The target is a phosphopantetheine-binding protein from Streptomyces.

Target sequence: MNAIQDRVTTILTSKFGVKPEELQGDVVLADLRFDSLALLELALTFSEEFDIFVAHDELSIDHTVIDTVSLVEAKGVSA

Starting nanobody, numbered sequentially along the chain: QVQLVESGGGLVQAGGSLRLSCAASGRTDNIKLMGWFRQAPGKEREFVAVVWVRGGRTDYAHSVKGRFTISRDNAKNTVYLQMNSLKPEDTAVYYCAVIRDDDSGRFEHYWGQGTQVTVSS

Predicted structure:
Amino acid sequence: MNAIQDRVTTILTSKFGVKPEELQGDVVLADLRFDSLALLELALTFSEEFDIFVAHDELSIDHTVIDTVSLVEAKGVSA
Amino acid sequence: QVQLVESGGGLVQAGGSLRLSCAASGRTDNIKLMGWFRQAPGKEREFVAVVWVRGGRTDYAHSVKGRFTISRDNAKNTVYLQMNSLKPEDTAVYYCAVIRDDDSGRFEHYWGQGTQVTVSS
Repeated sequence: MNAIQDRVTTILTSKFGVKPEELQGDVVLADLRFDSLALLELALTFSEEFDIFVAHDELSIDHTVIDTVSLVEAKGVSA
Repeated sequence: QVQLVESGGGLVQAGGSLRLSCAASGRTDNIKLMGWFRQAPGKEREFVAVVWVRGGRTDYAHSVKGRFTISRDNAKNTVYLQMNSLKPEDTAVYYCAVIRDDDSGRFEHYWGQGTQVTVSS
């Protein structure tokens, strides 16, 4: 498990009420009960945590948790 | 512990303009975002615009980009939404939103009471 994935997982469990058992495989944010406010909060958290900018429309409830890790990596963040 | 008061809504003809205001009071330290959501009858509340307090970056829903402008008065903890080229599809209750980071690193979010915007054809 890479460091970015660990940090994303910690964000989800500590700030968004996601339980570790819900973070399996290709789970999508919709199945973690995200709505438009939660997506905005996630974009804020990623932007501050990783010192990047994540626009509101770069995240979707149809994205998997793995997709969100890839987004952060694509912004030039490395472990 | 943050109170939000919206103003500026009303009835306007298509193509017209309105300016919404939202003043934050109370515990206003560590506000991270100020923004606007809207809710049309029978629909879920949707994102409209946000400004990041640190750095002043803005972000908009695709449906309003180019027509709406969000801005903030740092001295007064007030956010504005300038709405130009209004369409009937913009008819909704507009809610001010604030995201505040408490001292433990958890988010608190607050909503205003809403202000009605009605755009007639």

All structures and binding outcomes here are a model's predictions, not measurements.

## G105S

The replacement G105S, in the binder's CDR3, leaves predicted binding unchanged. The glycine backbone hydrogen-bonds to target K15, whereas serine only grazes S14 and K15, so that bond seems dispensable. The starting design remains the running best.

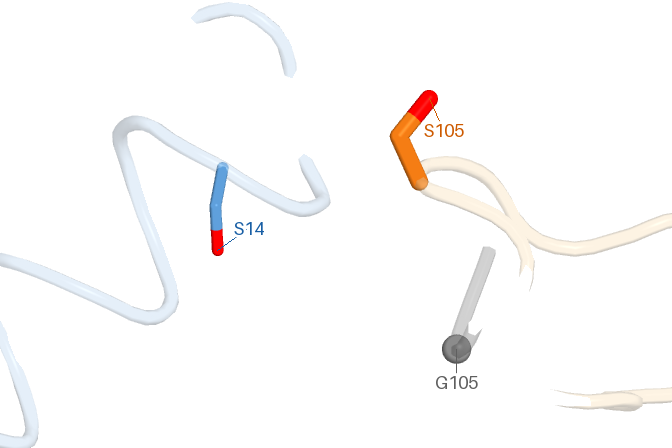
G105S near target S14, with the old binder overlaid on the new pose (old side chain gray, new one orange, target residues blue). Only one of the repeated predictions is pictured each time, with dashes for its possible hydrogen bonds; the text counts only contacts that most of the models share.

## L33S

With L33S in CDR1, predicted affinity is about the same. Leucine rests against target L40 and L44, while serine hardly reaches L44. Binder W52 picks up target A43, which may offset the lost hydrophobic contact. The replacement is not kept.

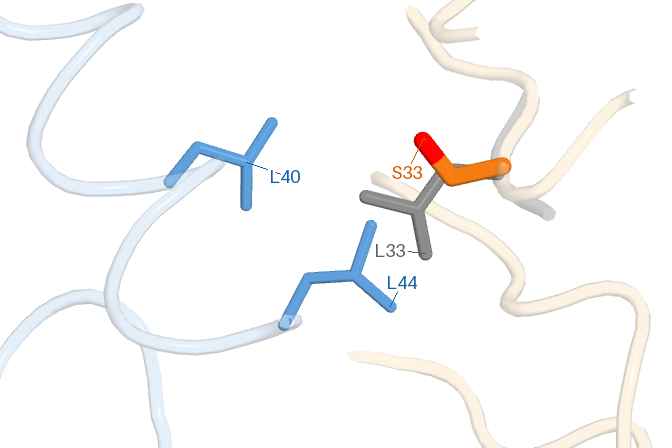
L33S with target L40 and L44.

## R57L

R57L in CDR2 makes no real difference to predicted binding and is set aside. Both side chains lie against target F53, suggesting that arginine contributes its hydrocarbon stem here more than its charge.

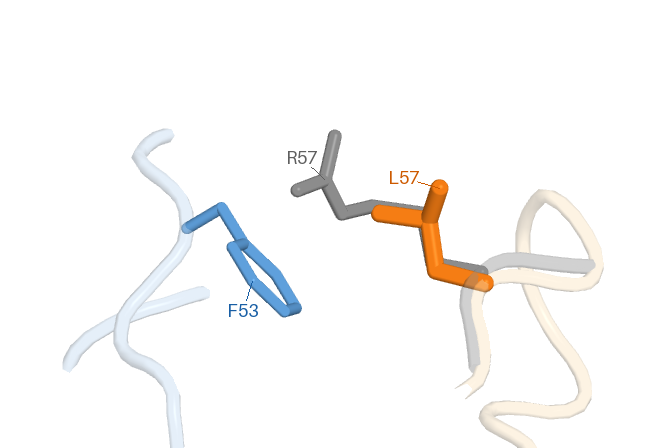
R57L with target F53.

## F107Q

The CDR3 variant F107Q is predicted to bind about as tightly as the running best. Phenylalanine touches target K15, E41, L44 and T45. Glutamine retains only K15 and E41, and binder G105 loses its bond to K15. The ring apparently offers little net benefit, though F107 stays.

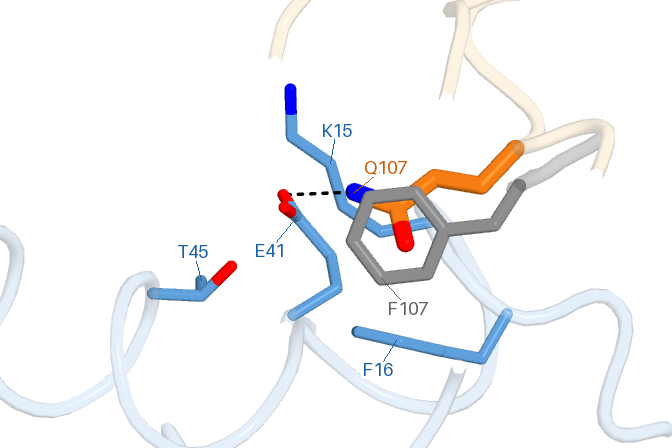
F107Q with target K15, F16, E41 and T45, the old binder overlaid on the new pose.

## F107Y

Predicted binding is unchanged by F107Y. Tyrosine keeps target L44 and T45 and hydrogen-bonds to T45, but gives up K15 and E41. Binder D59 also comes near the like-charged target D57. Gains and losses may cancel, and the variant is dropped.

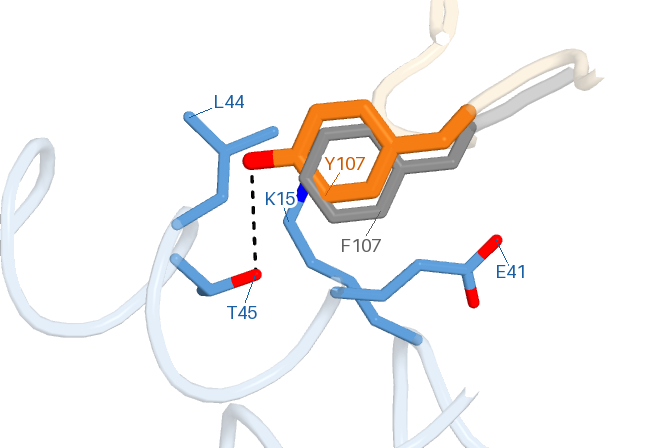
F107Y with target K15, E41, L44 and T45.

## G105L

G105L leaves predicted affinity where it was and is not retained. Like serine, leucine loses the backbone bond to target K15 and only brushes S14 and K15, so its hydrophobic bulk seems to find little to cover.

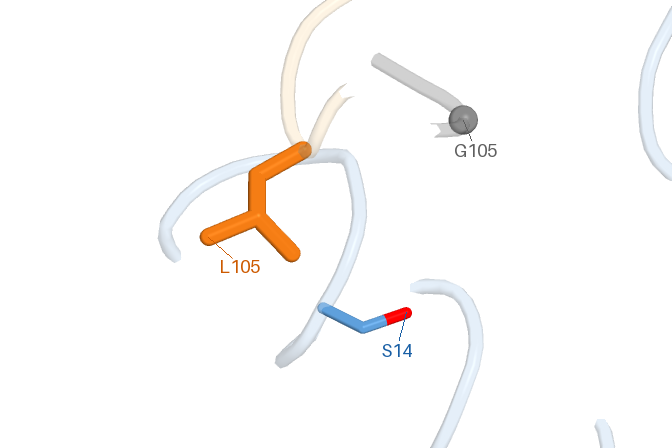
G105L near target S14, the old binder overlaid on the new pose.

## D59S and F107R

Combining D59S in CDR2 with F107R gives about the same predicted binding. Aspartate lies against target A55 and H56 and hydrogen-bonds to H56, whereas serine scarcely meets this loop. Arginine keeps target L44, hydrogen-bonds to T45 and forms a salt bridge with E48, but leaves K15 and E41. Binder G105 also loses its bond to K15. One replacement could be masking the other, and neither is kept.

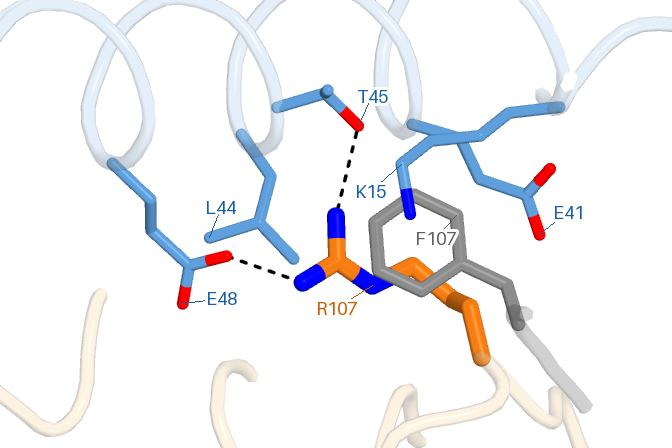
F107R with target K15, E41, L44, T45 and E48.

## F107S

Predicted affinity is higher with F107S, which becomes the running best. In place of the ring's broad contact, serine hydrogen-bonds to target E41 and makes a backbone-to-backbone hydrogen bond with K15. Binder A97 also reaches target L37. A small polar residue probably lets CDR3 settle against these polar groups, enough to outweigh new like-charge approaches of binder K32 to target K15 and binder D101 to target E41.

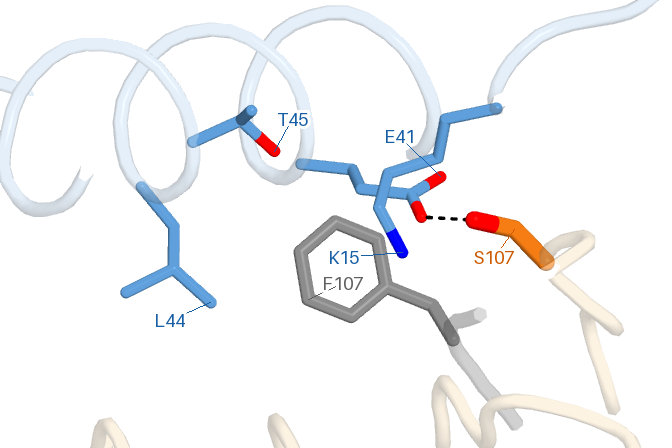
F107S with target K15, E41, L44 and T45.

## R106L

Adding R106L in CDR3 improves predicted binding, and it is carried forward. Arginine touches target K15 and G17 and hydrogen-bonds to the S14 backbone. Leucine touches only K15, plausibly covering the lysine's hydrocarbon stem without bringing a positive charge near it. Changes elsewhere may contribute: although binder G105 loses its bond to K15, S107 gains another to that backbone, W52 meets target E48, and R54 forms a salt bridge with E48.

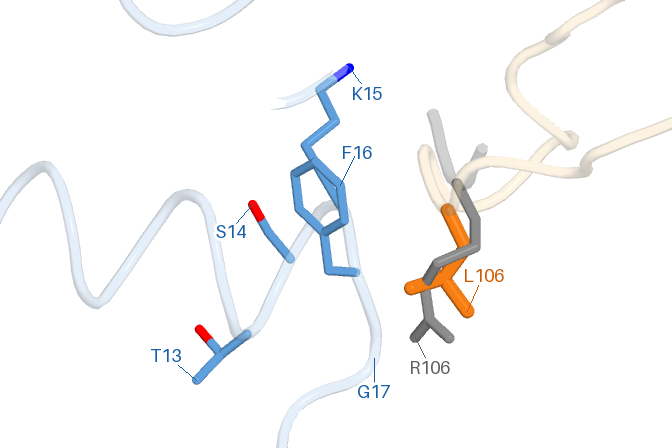
R106L with target T13, S14, K15, F16 and G17.

## R57V

The R57V variant is predicted to bind more weakly than the running best and is discarded. Valine has no lasting contact with the target, and is probably too short to reach F53 as arginine and leucine do. The return of the bond from binder G105 to target K15 does not make up for it.

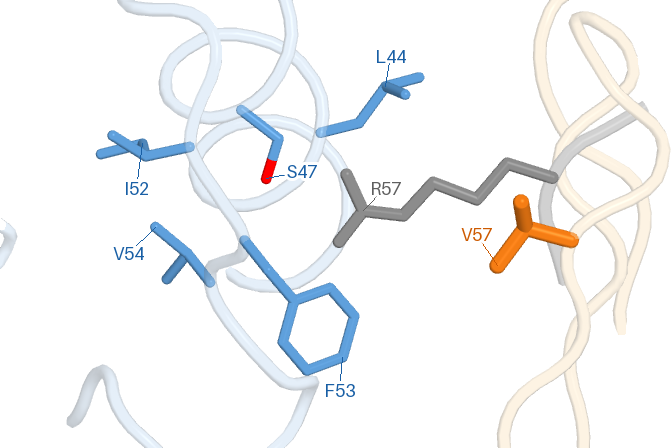
R57V with target L44, S47, I52, F53 and V54.

## D101A

D101A in CDR3 has no clear effect on predicted affinity. Aspartate forms a salt bridge with target K15 but also sits near the negative E41. Alanine makes no consistent contact, so an attraction and a repulsion may be disappearing together. D101 stays.

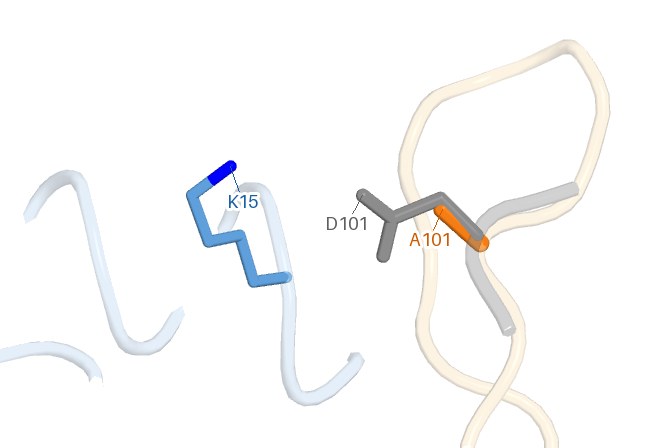
D101A with target K15.

## L33M and S107R

Predicted binding is reduced when L33M and S107R are made together. Methionine meets target L40 and L44 just as leucine does. Arginine keeps the backbone-to-backbone bond with target K15, touches F16 and L44, hydrogen-bonds to T45 and pairs with E48. However, it loses serine's bonds to E41 and the K15 backbone and puts positive charge near K15, while binder K32 loses its salt bridge to E41. The contacts point to position 107, but the pair does not isolate it. Neither is kept.

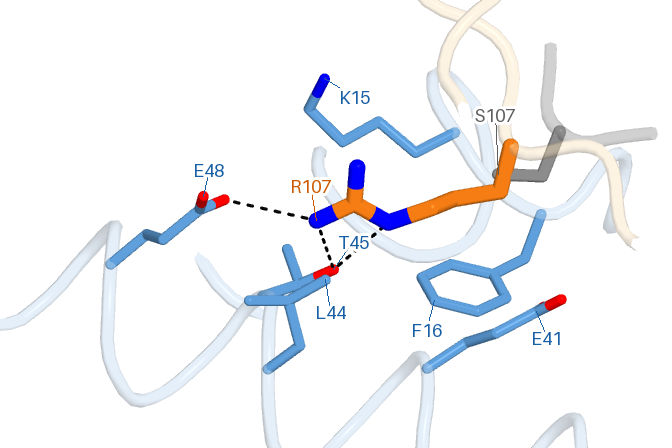
S107R with target K15, F16, E41, L44, T45 and E48.

## R54H and H109N

With R54H in CDR2 and H109N in CDR3, predicted affinity is lower. Histidine at 54 loses the salt bridge and hardly contacts target E48, and binder W52 loses E48 too. Asparagine at 109 retains target L37 but gives up A38 and the hydrogen bond to E41. Either set of losses could be responsible, and both replacements are dropped.

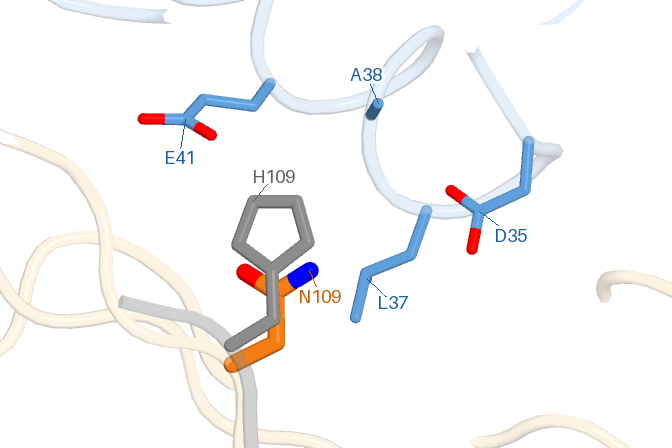
H109N with target D35, L37, A38 and E41.

## L106N

L106N reduces predicted binding, so leucine stays. Asparagine leaves target K15 and only skims S14, and neighbouring binder S107 loses its backbone-to-backbone bond with K15. Binder L33 and W52 also lose target L44 and E48, respectively. Since leucine outperforms both arginine and asparagine, a nonpolar contact with K15 may help position the loop.

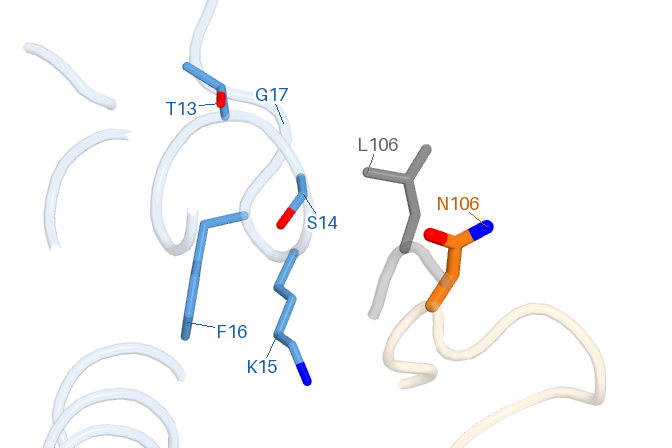
L106N with target T13, S14, K15, F16 and G17.

## S107F

Restoring phenylalanine with S107F makes predicted affinity much lower, and the running best stands. The ring spreads over target K15, F16, E41, L44 and T45, but serine's hydrogen bonds to K15 and E41 vanish, as does the salt bridge from binder K32 to E41. That polar network appears to matter more than the extra surface covered.

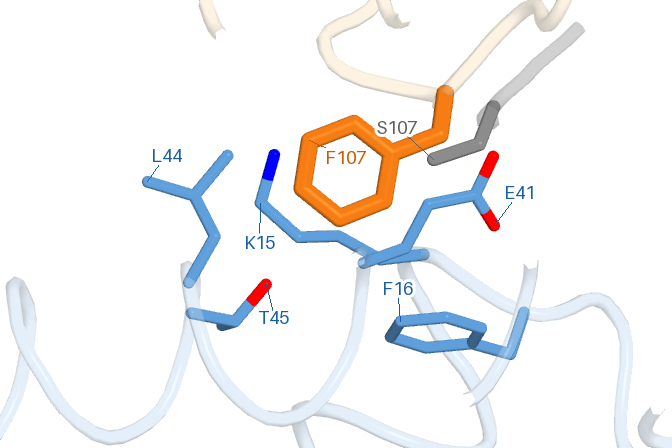
S107F with target K15, F16, E41, L44 and T45.

## R54P and R57I

The CDR2 variant carrying R54P and R57I is predicted to bind more tightly and becomes the running best. Proline gives up the salt bridge and has only marginal contact with target E48, while isoleucine preserves the contact with F53. Binder W52 gains target T45, L33 loses L44, and D101 is no longer close to E41. Proline may stiffen the loop and isoleucine may suit the aromatic ring, but neither can be credited alone, and the contacts explain the gain only partly.

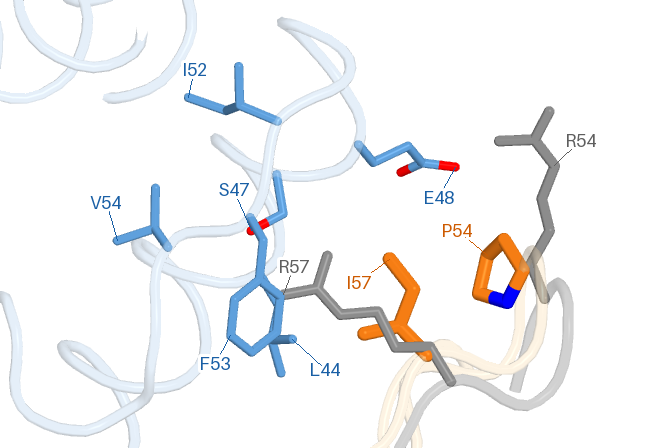
R57I and R54P with target L44, S47, E48, I52, F53 and V54.

## What the predictions favor

The best design overall carries R54P, R57I, R106L and F107S. Its predicted affinity is much higher than the starting nanobody's, and its interface is modelled confidently.

Final sequence: QVQLVESGGGLVQAGGSLRLSCAASGRTDNIKLMGWFRQAPGKEREFVAVVWVPGGITDYAHSVKGRFTISRDNAKNTVYLQMNSLKPEDTAVYYCAVIRDDDSGLSEHYWGQGTQVTVSS

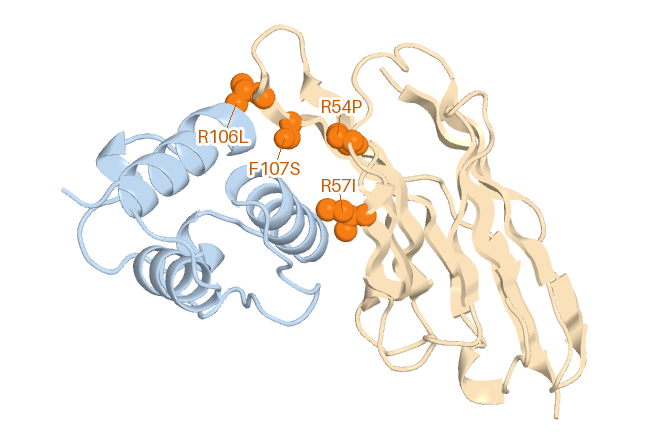
The final complex, with the target pale blue, the binder pale orange and the side chains that differ from the start as orange spheres.

The predictions favor a small polar residue at binder position 107, serine, hydrogen-bonded to target E41 and the K15 backbone, beside a leucine at 106 that lies against K15. Binder K32 and H109 also engage E41. In CDR2, position 57 needs enough reach to meet target F53, as arginine, leucine and isoleucine have. Proline at 54 works alongside isoleucine, so a salt bridge to target E48 is not essential.

Around these, binder F37, F47, V50, A97, I99 and W111 cover the hydrophobic patch of target L37, L40 and L44, W52 spans L44, T45 and E48, and D59 and H62 hydrogen-bond to H56 and D57. These contacts mostly go untested. Positions 33, 101 and 105 tolerate the single replacements tried, without predicted gain.

The choices to avoid are a bulky residue at 107 in place of serine, asparagine or arginine at 106, valine at 57, and R54H combined with H109N.